Target: Ribonuclease P protein component, from unclassified Elusimicrobiota (possibly one domain of the full protein).

Target sequence: MKKFAFSRTARLRLKKDFEAVFAEARKTITSDLVMWHSGGDAEKKIGLMVSKKTGGAVQRNRLKRLLREAFRLSKDELKGSARLIIYPKAGCAIKNLAQARTALDTIWHKARLKK

Starting design, a nanobody numbered sequentially along its chain: QVQLVESGGGLVQAGGSLRLSCAASGRSLAAFSLGWFRQAPGKEREIVGAIYIIDDSTYYADSVRGRVTISRDYAQNTVYLQMNSLKPEDTAVYYCAASGPNLDVDISRLGTYDYWGQGTQVTVSS

This is the structural model for those sequences.
């Protein structure tokens, strides 16, 4: 498990990739997160959108890191290929990796994306 | 591409109610922030209210606050504007509008919206 797997978290990077997920527009909302998802090609990918309302740059970057790491550790629990956009809501309670993993598990379960 | 078609306009007496609908085709409304706008003869198009893509929070213009409600029905791919206690000043063409997935925009602004319906006339008689 591979140094490149950590640095190559499957991220949505191009504007067209974000637009493709929004075009299918399957949205799920939980207490902490909003998620859009679509069927992807063959890979599981995540894009993160964190509003300035969530906090300062340090706080936003930490939240991004927690969610990326939680995704990396948990993505094999997802069915098939998936492109995900995750938006942490204002006032979300995520402060550590365990909470980030729980938040992803909760929204994936609600969206019926697990297993 | 999303196409928006408004309906439900018509003639109503002051104090009455109307429910406008905006049916979308081509793409799911879940991907959009949605707004209702109106334009009276000789006036600029102005916001009535909007619903934000992120969490479905709503904004209403002061002139209609307390009298209108925006909602959406994802299963029917439709957004609604419920208008109550209508006044002659509410007479206008009402437009549905949609903005793509830009999360840091002001949903109260005309320029935020990329897609527009054709409009439906609401006339409130005294």
């Amino acid at each position: 498990m591979k140094k490149f797997a950590f640095s190559r978290t499957a991220r949505l990077r191009l504007k067209k990739d974000f637009e493709a997920v929004f075009a299918e527009a399957r949205k799920t909302i939980t207490s902490d997160l909003v998620m859009w998802h679509s069927g992807g090609d063959a890979e599981k990918k995540i894009g993160l959108m964190v509003s300035k309302k969530t906090g300062g740059a340090v706080q936003r970057n930490r939240l991004k890191r927690l969610l990326r790491e939680a995704f990396r550790l948990s993505k094999d629990e997802l069915k098939g290929s998936a492109r995900l956009i995750i938006y942490p809501k204002a006032g979300c309670a995520i402060k550590n990796l365990a909470q980030a993993r729980t938040a992803l598990d909760t929204i994936w379960h609600k969206a019926r994306l697990k297993k | 591409q999303v196409q928006l078609v408004e309906s439900g306009g018509g003639l109503v007496q002051a104090g009455g109610s109307l429910r406008l609908s905006c049916a979308a085709s081509g793409r799911s409304l879940a991907a959009f922030s949605l707004g209702w706008f109106r334009q009276a003869p000789g006036k600029e198009r102005e916001i009535v209210g909007a619903i934000y893509i992120i969490d479905d929070s709503t904004y209403y213009a002061d002139s209609v606050r307390g009298r209108v409600t925006i909602s959406r029905d994802y299963a029917q791919n439709t957004v609604y504007l419920q208008m109550n206690s209508l006044k002659p000043e509410d007479t206008a063409v009402y437009y549905c509008a949609a903005s793509g997935p830009n999360l840091d925009v002001d949903i109260s602004r005309l320029g935020t919206y990329d897609y527009w319906g054709q409009g439906t006339q609401v006339t409130v008689s005294s």

Every structure and ranking below was computed, not measured, and the predicted effects on binding may be mistaken.

## Round 1: D104Y

The first replacement, D104Y, fell in CDR3, the longest of the binder's three variable loops. In the starting design, which was also the first working design, the binder's Asp104 made only slight contact with Ser51 of the target. The tyrosine brought an aromatic ring and removed a negative charge.

The variant ranked worse, so Asp104 stayed. The model gave no dependable placement for Tyr104, so its contacts cannot be described. One possible reason is that a bulky ring was harder to accommodate here than the smaller acid.

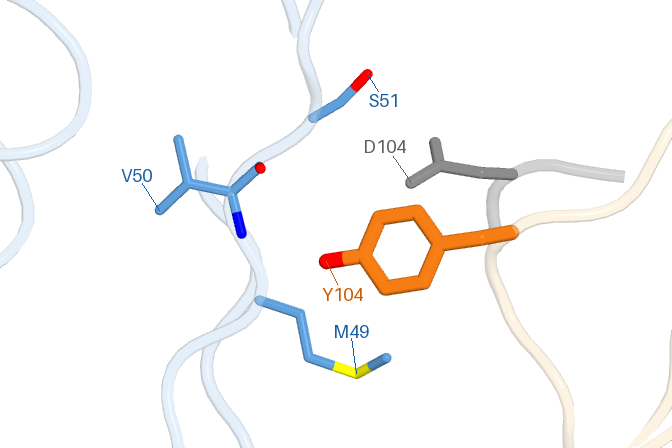
Close-up of D104Y, laid onto the earlier design's pose, with target residues Met49, Val50 and Ser51; the old side chain is gray, the new one orange and the target's residues blue. Throughout, dashed lines are the polar contacts of just the one model drawn; only those that persist from model to model count as bonds in the text.

## Round 2: L103Q

Next door in CDR3, the binder's Leu103 rested against Met49 and Tyr87 of the target, a largely nonpolar surface. L103Q kept a medium-sized side chain but ended it in a polar amide.

This version ranked worse, and the working design did not change. Gln103 had no reliable modelled position. The likely reason is polarity: an amide gains little from lying against nonpolar neighbors, whereas leucine suits them.

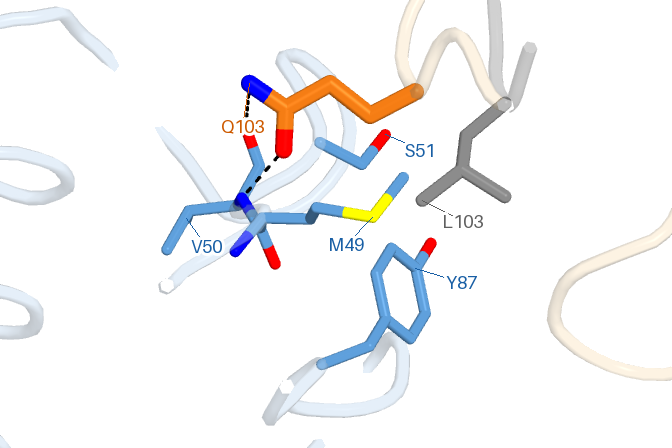
Close-up of L103Q with target residues Met49, Val50, Ser51 and Tyr87.

## Round 3: L103V

The same position was then given a different side chain. L103V replaced leucine, still in contact with the target's Met49 and Tyr87, with valine, which is also nonpolar but slightly smaller.

The two designs ranked about level, and leucine was kept. Val103 lay against the same two target residues. Seen beside L103Q, this suggests that nonpolar character mattered more at this position than the exact size of the side chain.

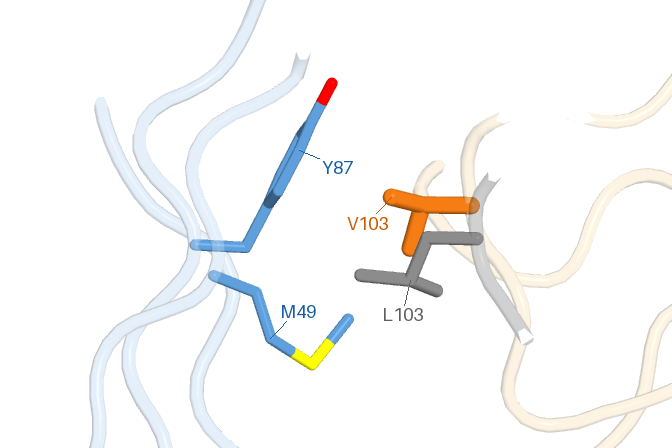
Close-up of L103V with target residues Met49 and Tyr87.

## Round 4: A30S + I54M

This round joined two replacements in different loops. In CDR1, the binder's Ala30 made a hydrogen bond through its backbone to the target's Trp36. In CDR2, Ile54 lay against Trp36 and Tyr87 of the target. A30S added a small hydroxyl group, and I54M exchanged a branched nonpolar side chain for a longer, more flexible one.

The pair ranked far better and became the new working design. Met54 kept both of its earlier neighbors and added the target's Met49, while Leu103 also came to rest on Ser51. Ser30 made only light contact with Ala25 and Trp36, and Ile53 no longer lay against Trp36. Methionine's reach across a nonpolar patch may explain part of the gain, but the two replacements were not tested apart.

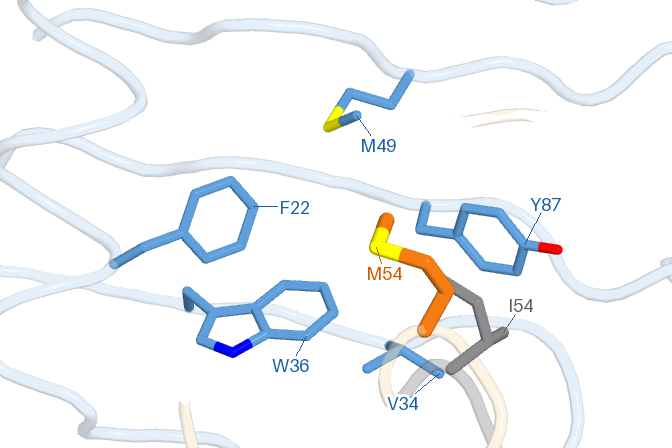
Close-up of I54M with target residues Phe22, Val34, Trp36, Met49 and Tyr87.

## Round 5: D55F + D104H

Two aspartates were replaced together. In the working design, the binder's Asp55, in CDR2, lay against Tyr87 of the target. Asp104 now hydrogen-bonded to the target's Ser51 and to the backbone of Lys52, and touched both residues. D55F introduced a nonpolar ring, and D104H an aromatic ring that can still form hydrogen bonds.

The double variant ranked far worse and was set aside. Neither new side chain could be placed with confidence. Both replacements removed an acid from a region rich in lysine, which may have hurt, although the round cannot say which loss mattered more.

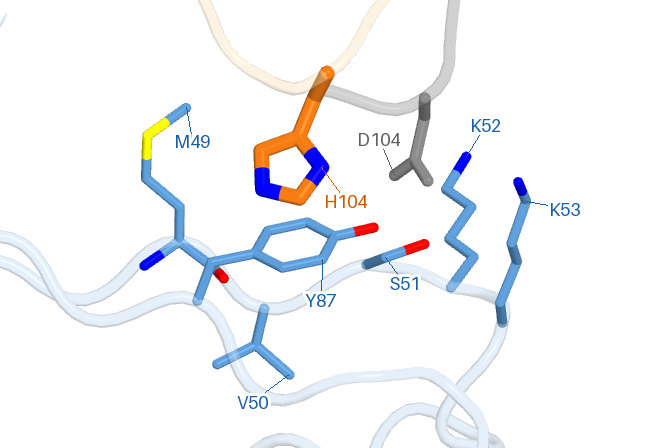
Close-up of D104H, laid onto the earlier design's pose, with target residues Met49, Val50, Ser51, Lys52, Lys53 and Tyr87.

## Round 6: D56R + D104L

Asp104 was replaced again, this time alongside Asp56 in CDR2. The binder's Asp56 formed a salt bridge with Lys27 of the target, and Asp104 held its hydrogen bonds to Ser51 and the Lys52 backbone. D56R reversed a charge, while D104L put a nonpolar side chain where a polar one had been.

The result ranked far worse, leaving the working design as it was. No trustworthy position emerged for Arg56 or Leu104. Chemically, arginine would be expected to repel Lys27, and leucine's side chain cannot form hydrogen bonds; either could have contributed.

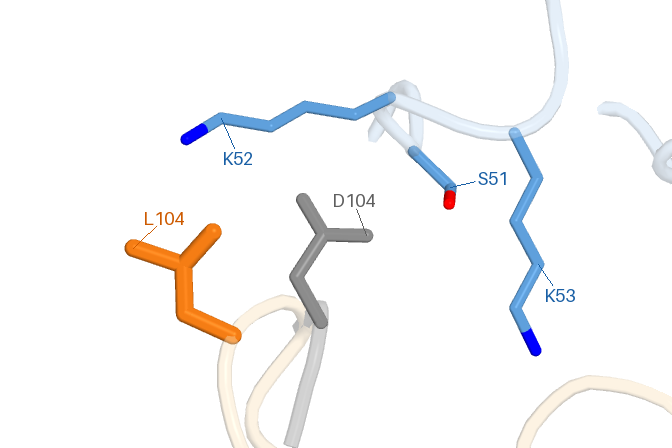
Close-up of D104L, laid onto the earlier design's pose, with target residues Ser51, Lys52 and Lys53.

## Round 7: M54F + D104F

Phenylalanine was introduced at two positions. The binder's Met54 covered Trp36, Met49 and Tyr87 of the target, and Asp104 was bonded to Ser51 and the Lys52 backbone as before.

With both replacements, the design ranked far worse, and neither was kept. Phe54 held all of methionine's neighbors and added the target's Phe22. Phe104, by contrast, had no lasting contact with the target. Elsewhere, Ser30 touched Lys27 and Ile53 returned to Trp36, but Leu103 lost its contact with Val50. The contacts point toward position 104, where a nonpolar ring cannot replace an acid's hydrogen bonds, but the pair was not separated.

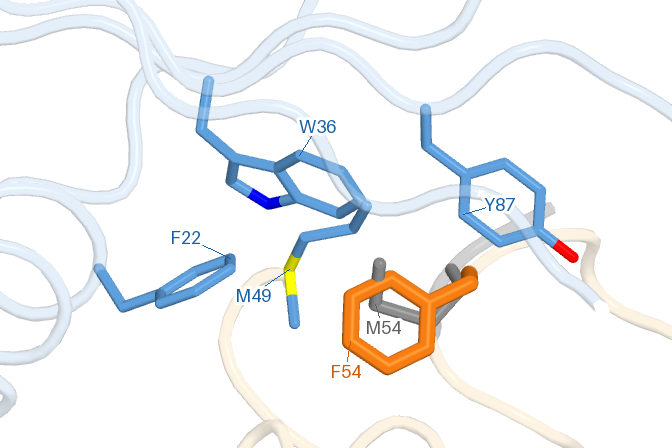
Close-up of M54F with target residues Phe22, Trp36, Met49 and Tyr87.

## Round 8: G100R

The binder's Gly100, in CDR3, had no lasting contact with the target. G100R replaced the smallest residue with a long, positively charged one.

It ranked about the same, so glycine remained. Arg100 did not settle against the target either. The one recorded difference was in CDR1, where the binder's Arg27 now rested on the target's Ala23. A side chain that finds no partner would be expected to change little.

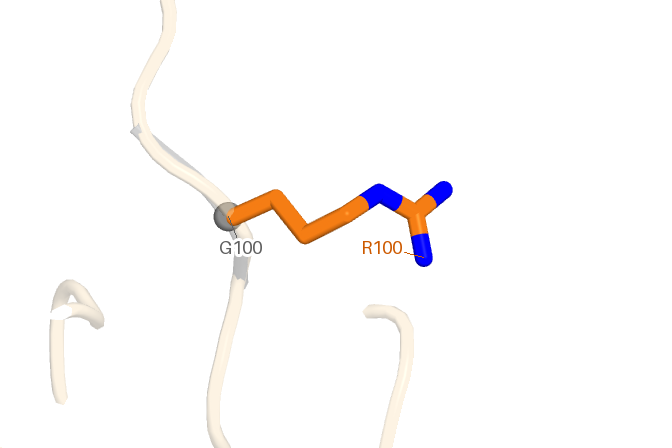
Close-up of G100R, with no target residue near enough to be drawn.

## Round 9: G100R + N102R

G100R was tried again, now with a second arginine two positions along. Like Gly100, the binder's Asn102 had made no steady contact with the target.

Together they ranked better, and both arginines entered the working design. Since G100R alone had made no clear difference, the improvement depended on N102R, either by itself or in combination with Arg100. Neither arginine made a steady contact in the model, so the contacts do not explain the result.

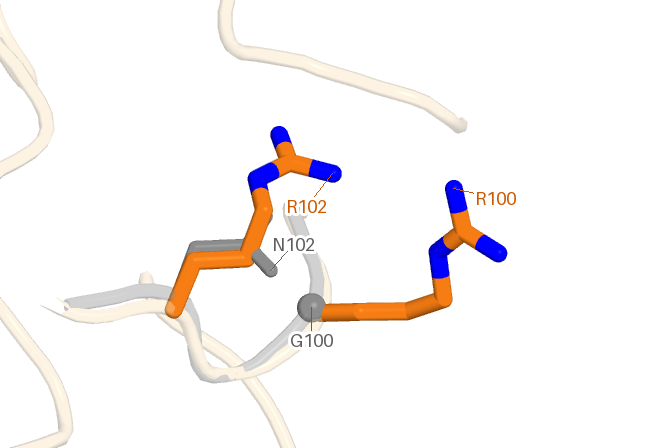
Close-up of G100R and N102R, with no target residue near enough to be drawn.

## Round 10: S28H + D104P

The binder's Ser28, in CDR1, just touched Ala25 of the target. Asp104 still had its hydrogen bonds to Ser51 and the Lys52 backbone. S28H brought in a larger aromatic side chain, and D104P a rigid, nonpolar one.

The pair ranked far worse and was not carried forward. Neither His28 nor Pro104 had a dependable modelled position. Proline's side chain cannot form the hydrogen bonds that aspartate made, which is a plausible cause, though S28H may have played a part.

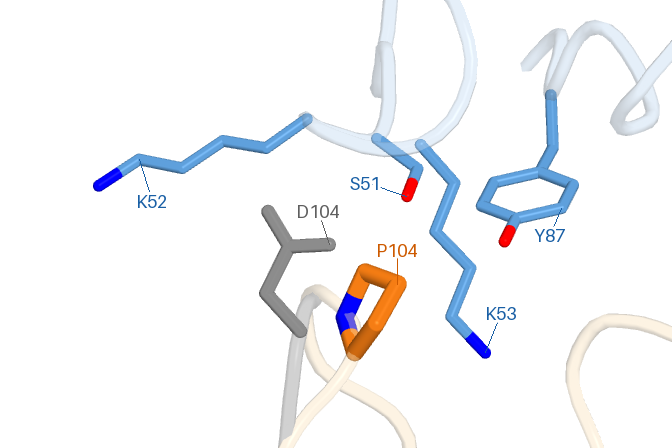
Close-up of D104P with target residues Ser51, Lys52, Lys53 and Tyr87.

## Round 11: R27V

In the working design, the binder's Arg27 had only a faint contact with the target's Ala23. R27V replaced this long, charged side chain with a short, nonpolar one.

The ranking hardly moved, and arginine was retained. Val27 made no steady contact with the target. With so little contact there to begin with, there was probably little to lose.

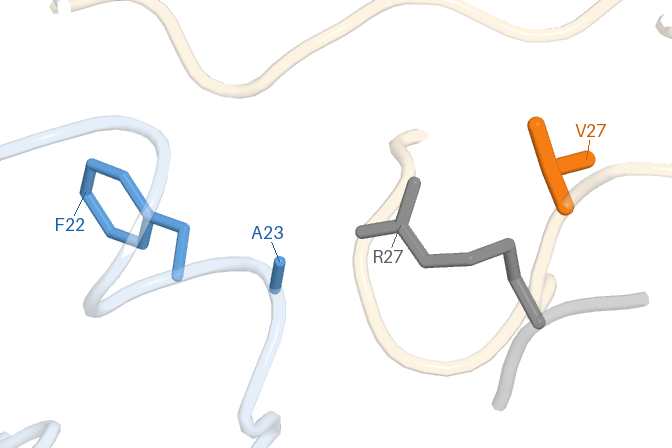
Close-up of R27V with target residues Phe22 and Ala23.

## Round 12: R27F + D56S

Position 27 was changed again, this time with Asp56. The binder's Arg27 still only grazed Ala23 of the target, while Asp56 formed its salt bridge with Lys27. R27F supplied a nonpolar ring, and D56S kept a polar group but gave up the negative charge.

This combination ranked worse, and the working design stood. Phe27 found no steady contact, and Ser56 only skimmed the target's Lys27. Ser30 gained a backbone hydrogen bond to Trp36, and Ala31 came to lie on Phe22. Loss of the opposite charge facing Lys27 is a reasonable suspect, but Phe27 was not ruled out.

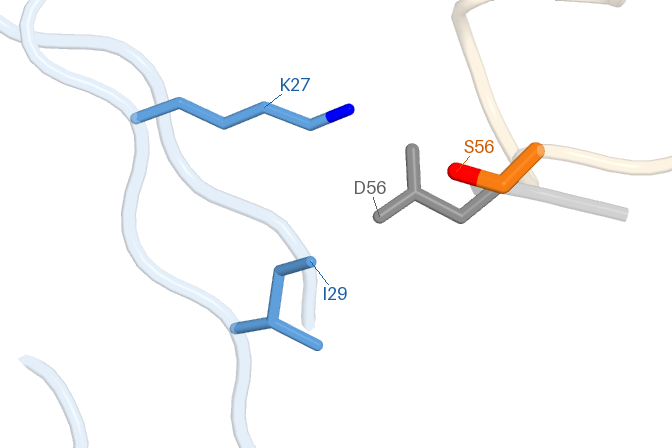
Close-up of D56S with target residues Lys27 and Ile29.

## Round 13: I53L

The binder's Ile53, in CDR2, made a hydrogen bond through its backbone to Lys27 of the target. I53L was a subtle replacement, since the two side chains have the same atoms in a different branching pattern.

It ranked better, and Leu53 joined the working design. The backbone hydrogen bond remained. In CDR1, Arg27 formed a salt bridge with the target's Glu19, Ser28 rested on Ala25, and Ser30 made a backbone hydrogen bond to Lys27. The salt bridge between Asp56 and Lys27 was lost. The new pairing of opposite charges at Glu19 may have helped to outweigh that loss.

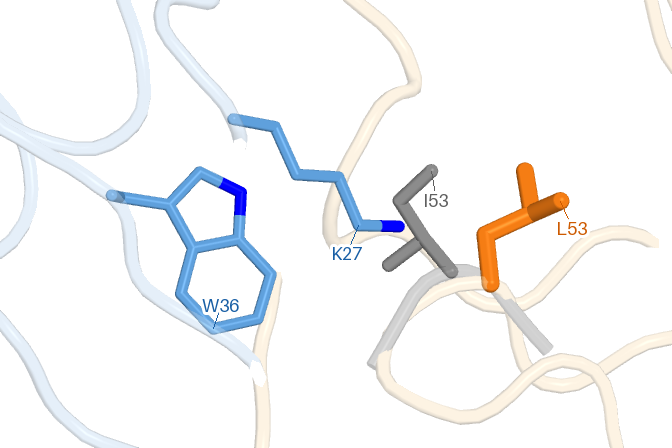
Close-up of I53L with target residues Lys27 and Trp36.

## Round 14: S57R + D104N

The binder's Ser57, in CDR2, hydrogen-bonded to Lys53 of the target, and Asp104 kept its bonds to Ser51 and the Lys52 backbone. S57R added a positive charge. D104N was the closest match yet tried at its position, similar in shape but uncharged.

The double variant ranked worse, so both original residues stayed. Asn104 preserved the hydrogen bonds and still touched Lys52. Arg57 lay along Lys53 despite their like charges, and Asp55 lost its salt bridge with that lysine. Crowding positive charges together probably did harm, though losing the charge at 104 could also have counted.

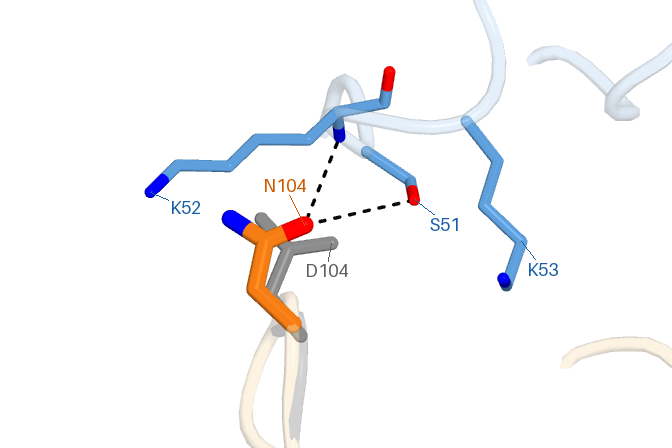
Close-up of D104N with target residues Ser51, Lys52 and Lys53.

## Round 15: R100K + P101R

Two neighbors in CDR3 changed together. The binder's Arg100 sat near Lys15 of the target, a pairing of like charges, and Pro101 rested against Phe22. R100K kept the positive charge, while P101R replaced a compact nonpolar residue with a long charged one.

The design ranked far worse and was dropped. Neither Lys100 nor Arg101 kept a steady contact with the target. Losing the nonpolar match between Pro101 and Phe22 is a likely contributor, but the two replacements were not examined singly.

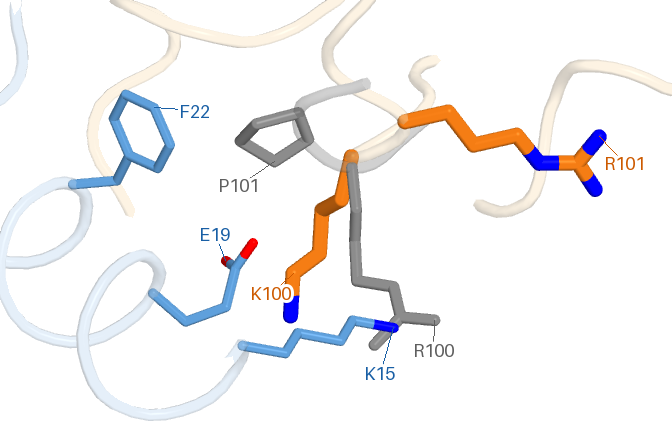
Close-up of P101R and R100K with target residues Lys15, Glu19 and Phe22.

## Round 16: D55Y

The binder's Asp55 formed a salt bridge with Lys53 of the target, and both hydrogen-bonded to and lay against Tyr87. D55Y replaced the acid with a large aromatic side chain that carries a hydroxyl group.

Made alone, this replacement ranked far worse, and Asp55 was kept. Tyr55 was not short of contacts: it touched the target's Val34, Tyr87 and Lys89, and hydrogen-bonded to the backbone of Ala90. Around it, CDR1 exchanged some contacts for others. What tyrosine could not supply was a negative charge for Lys53, and that loss may have outweighed the added contact.

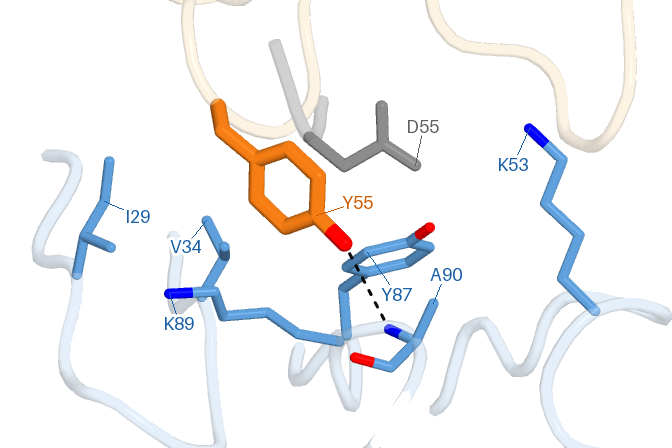
Close-up of D55Y with target residues Ile29, Val34, Lys53, Tyr87, Lys89 and Ala90.

## The final design

The best design overall was the working design set in the I53L round. It carried A30S, I53L, I54M, G100R and N102R, and it ranked far better than the start.

Final design: QVQLVESGGGLVQAGGSLRLSCAASGRSLSAFSLGWFRQAPGKEREIVGAIYLMDDSTYYADSVRGRVTISRDYAQNTVYLQMNSLKPEDTAVYYCAASRPRLDVDISRLGTYDYWGQGTQVTVSS

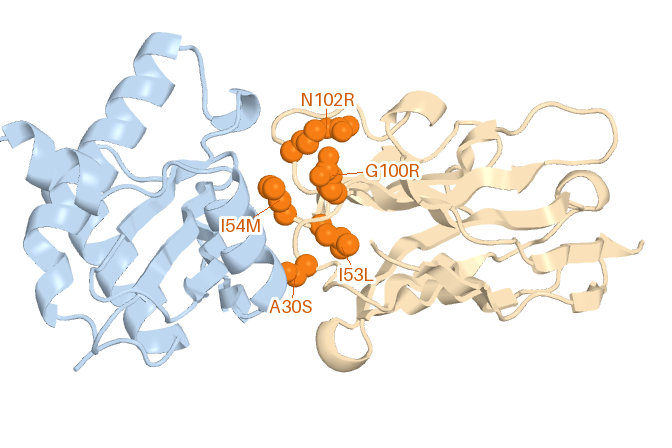
The whole final complex, with the target pale blue, the binder pale orange, and the side chains that differ from the start as orange spheres.

## What this target wants from a binder

The predictions favor a nonpolar core flanked by acids. Binder positions 54 and 103 cover the target's Trp36, Met49 and Tyr87, and call for nonpolar side chains: leucine and valine ranked level at 103, while glutamine ranked worse. Methionine at 54 arrived with A30S, so its own share is unknown. Pro101 against Phe22 also looks worth keeping, though it was tested only in a pair.

Around that core, the target presents lysines. Asp104 is the most consistent lesson: every replacement tried ranked worse, although only tyrosine was tested alone. Asp55 also favors an acid, since tyrosine alone ranked far worse despite making new contacts. At position 57, a small polar residue seems safer than arginine beside Lys53. Asp56 is less certain: its replacements ranked worse in pairs, yet its salt bridge vanished in a design that ranked better.

Leucine is favored at 53. Arg27 was dispensable before it paired with Glu19, and was not retested afterward. The arginines at 100 and 102 show that a favorable prediction can lack an explanation in the contacts.

What to avoid, then, is a polar side chain in the nonpolar core, the loss of the acids at 55 and 104, and the assumption that more contact means a better predicted binder.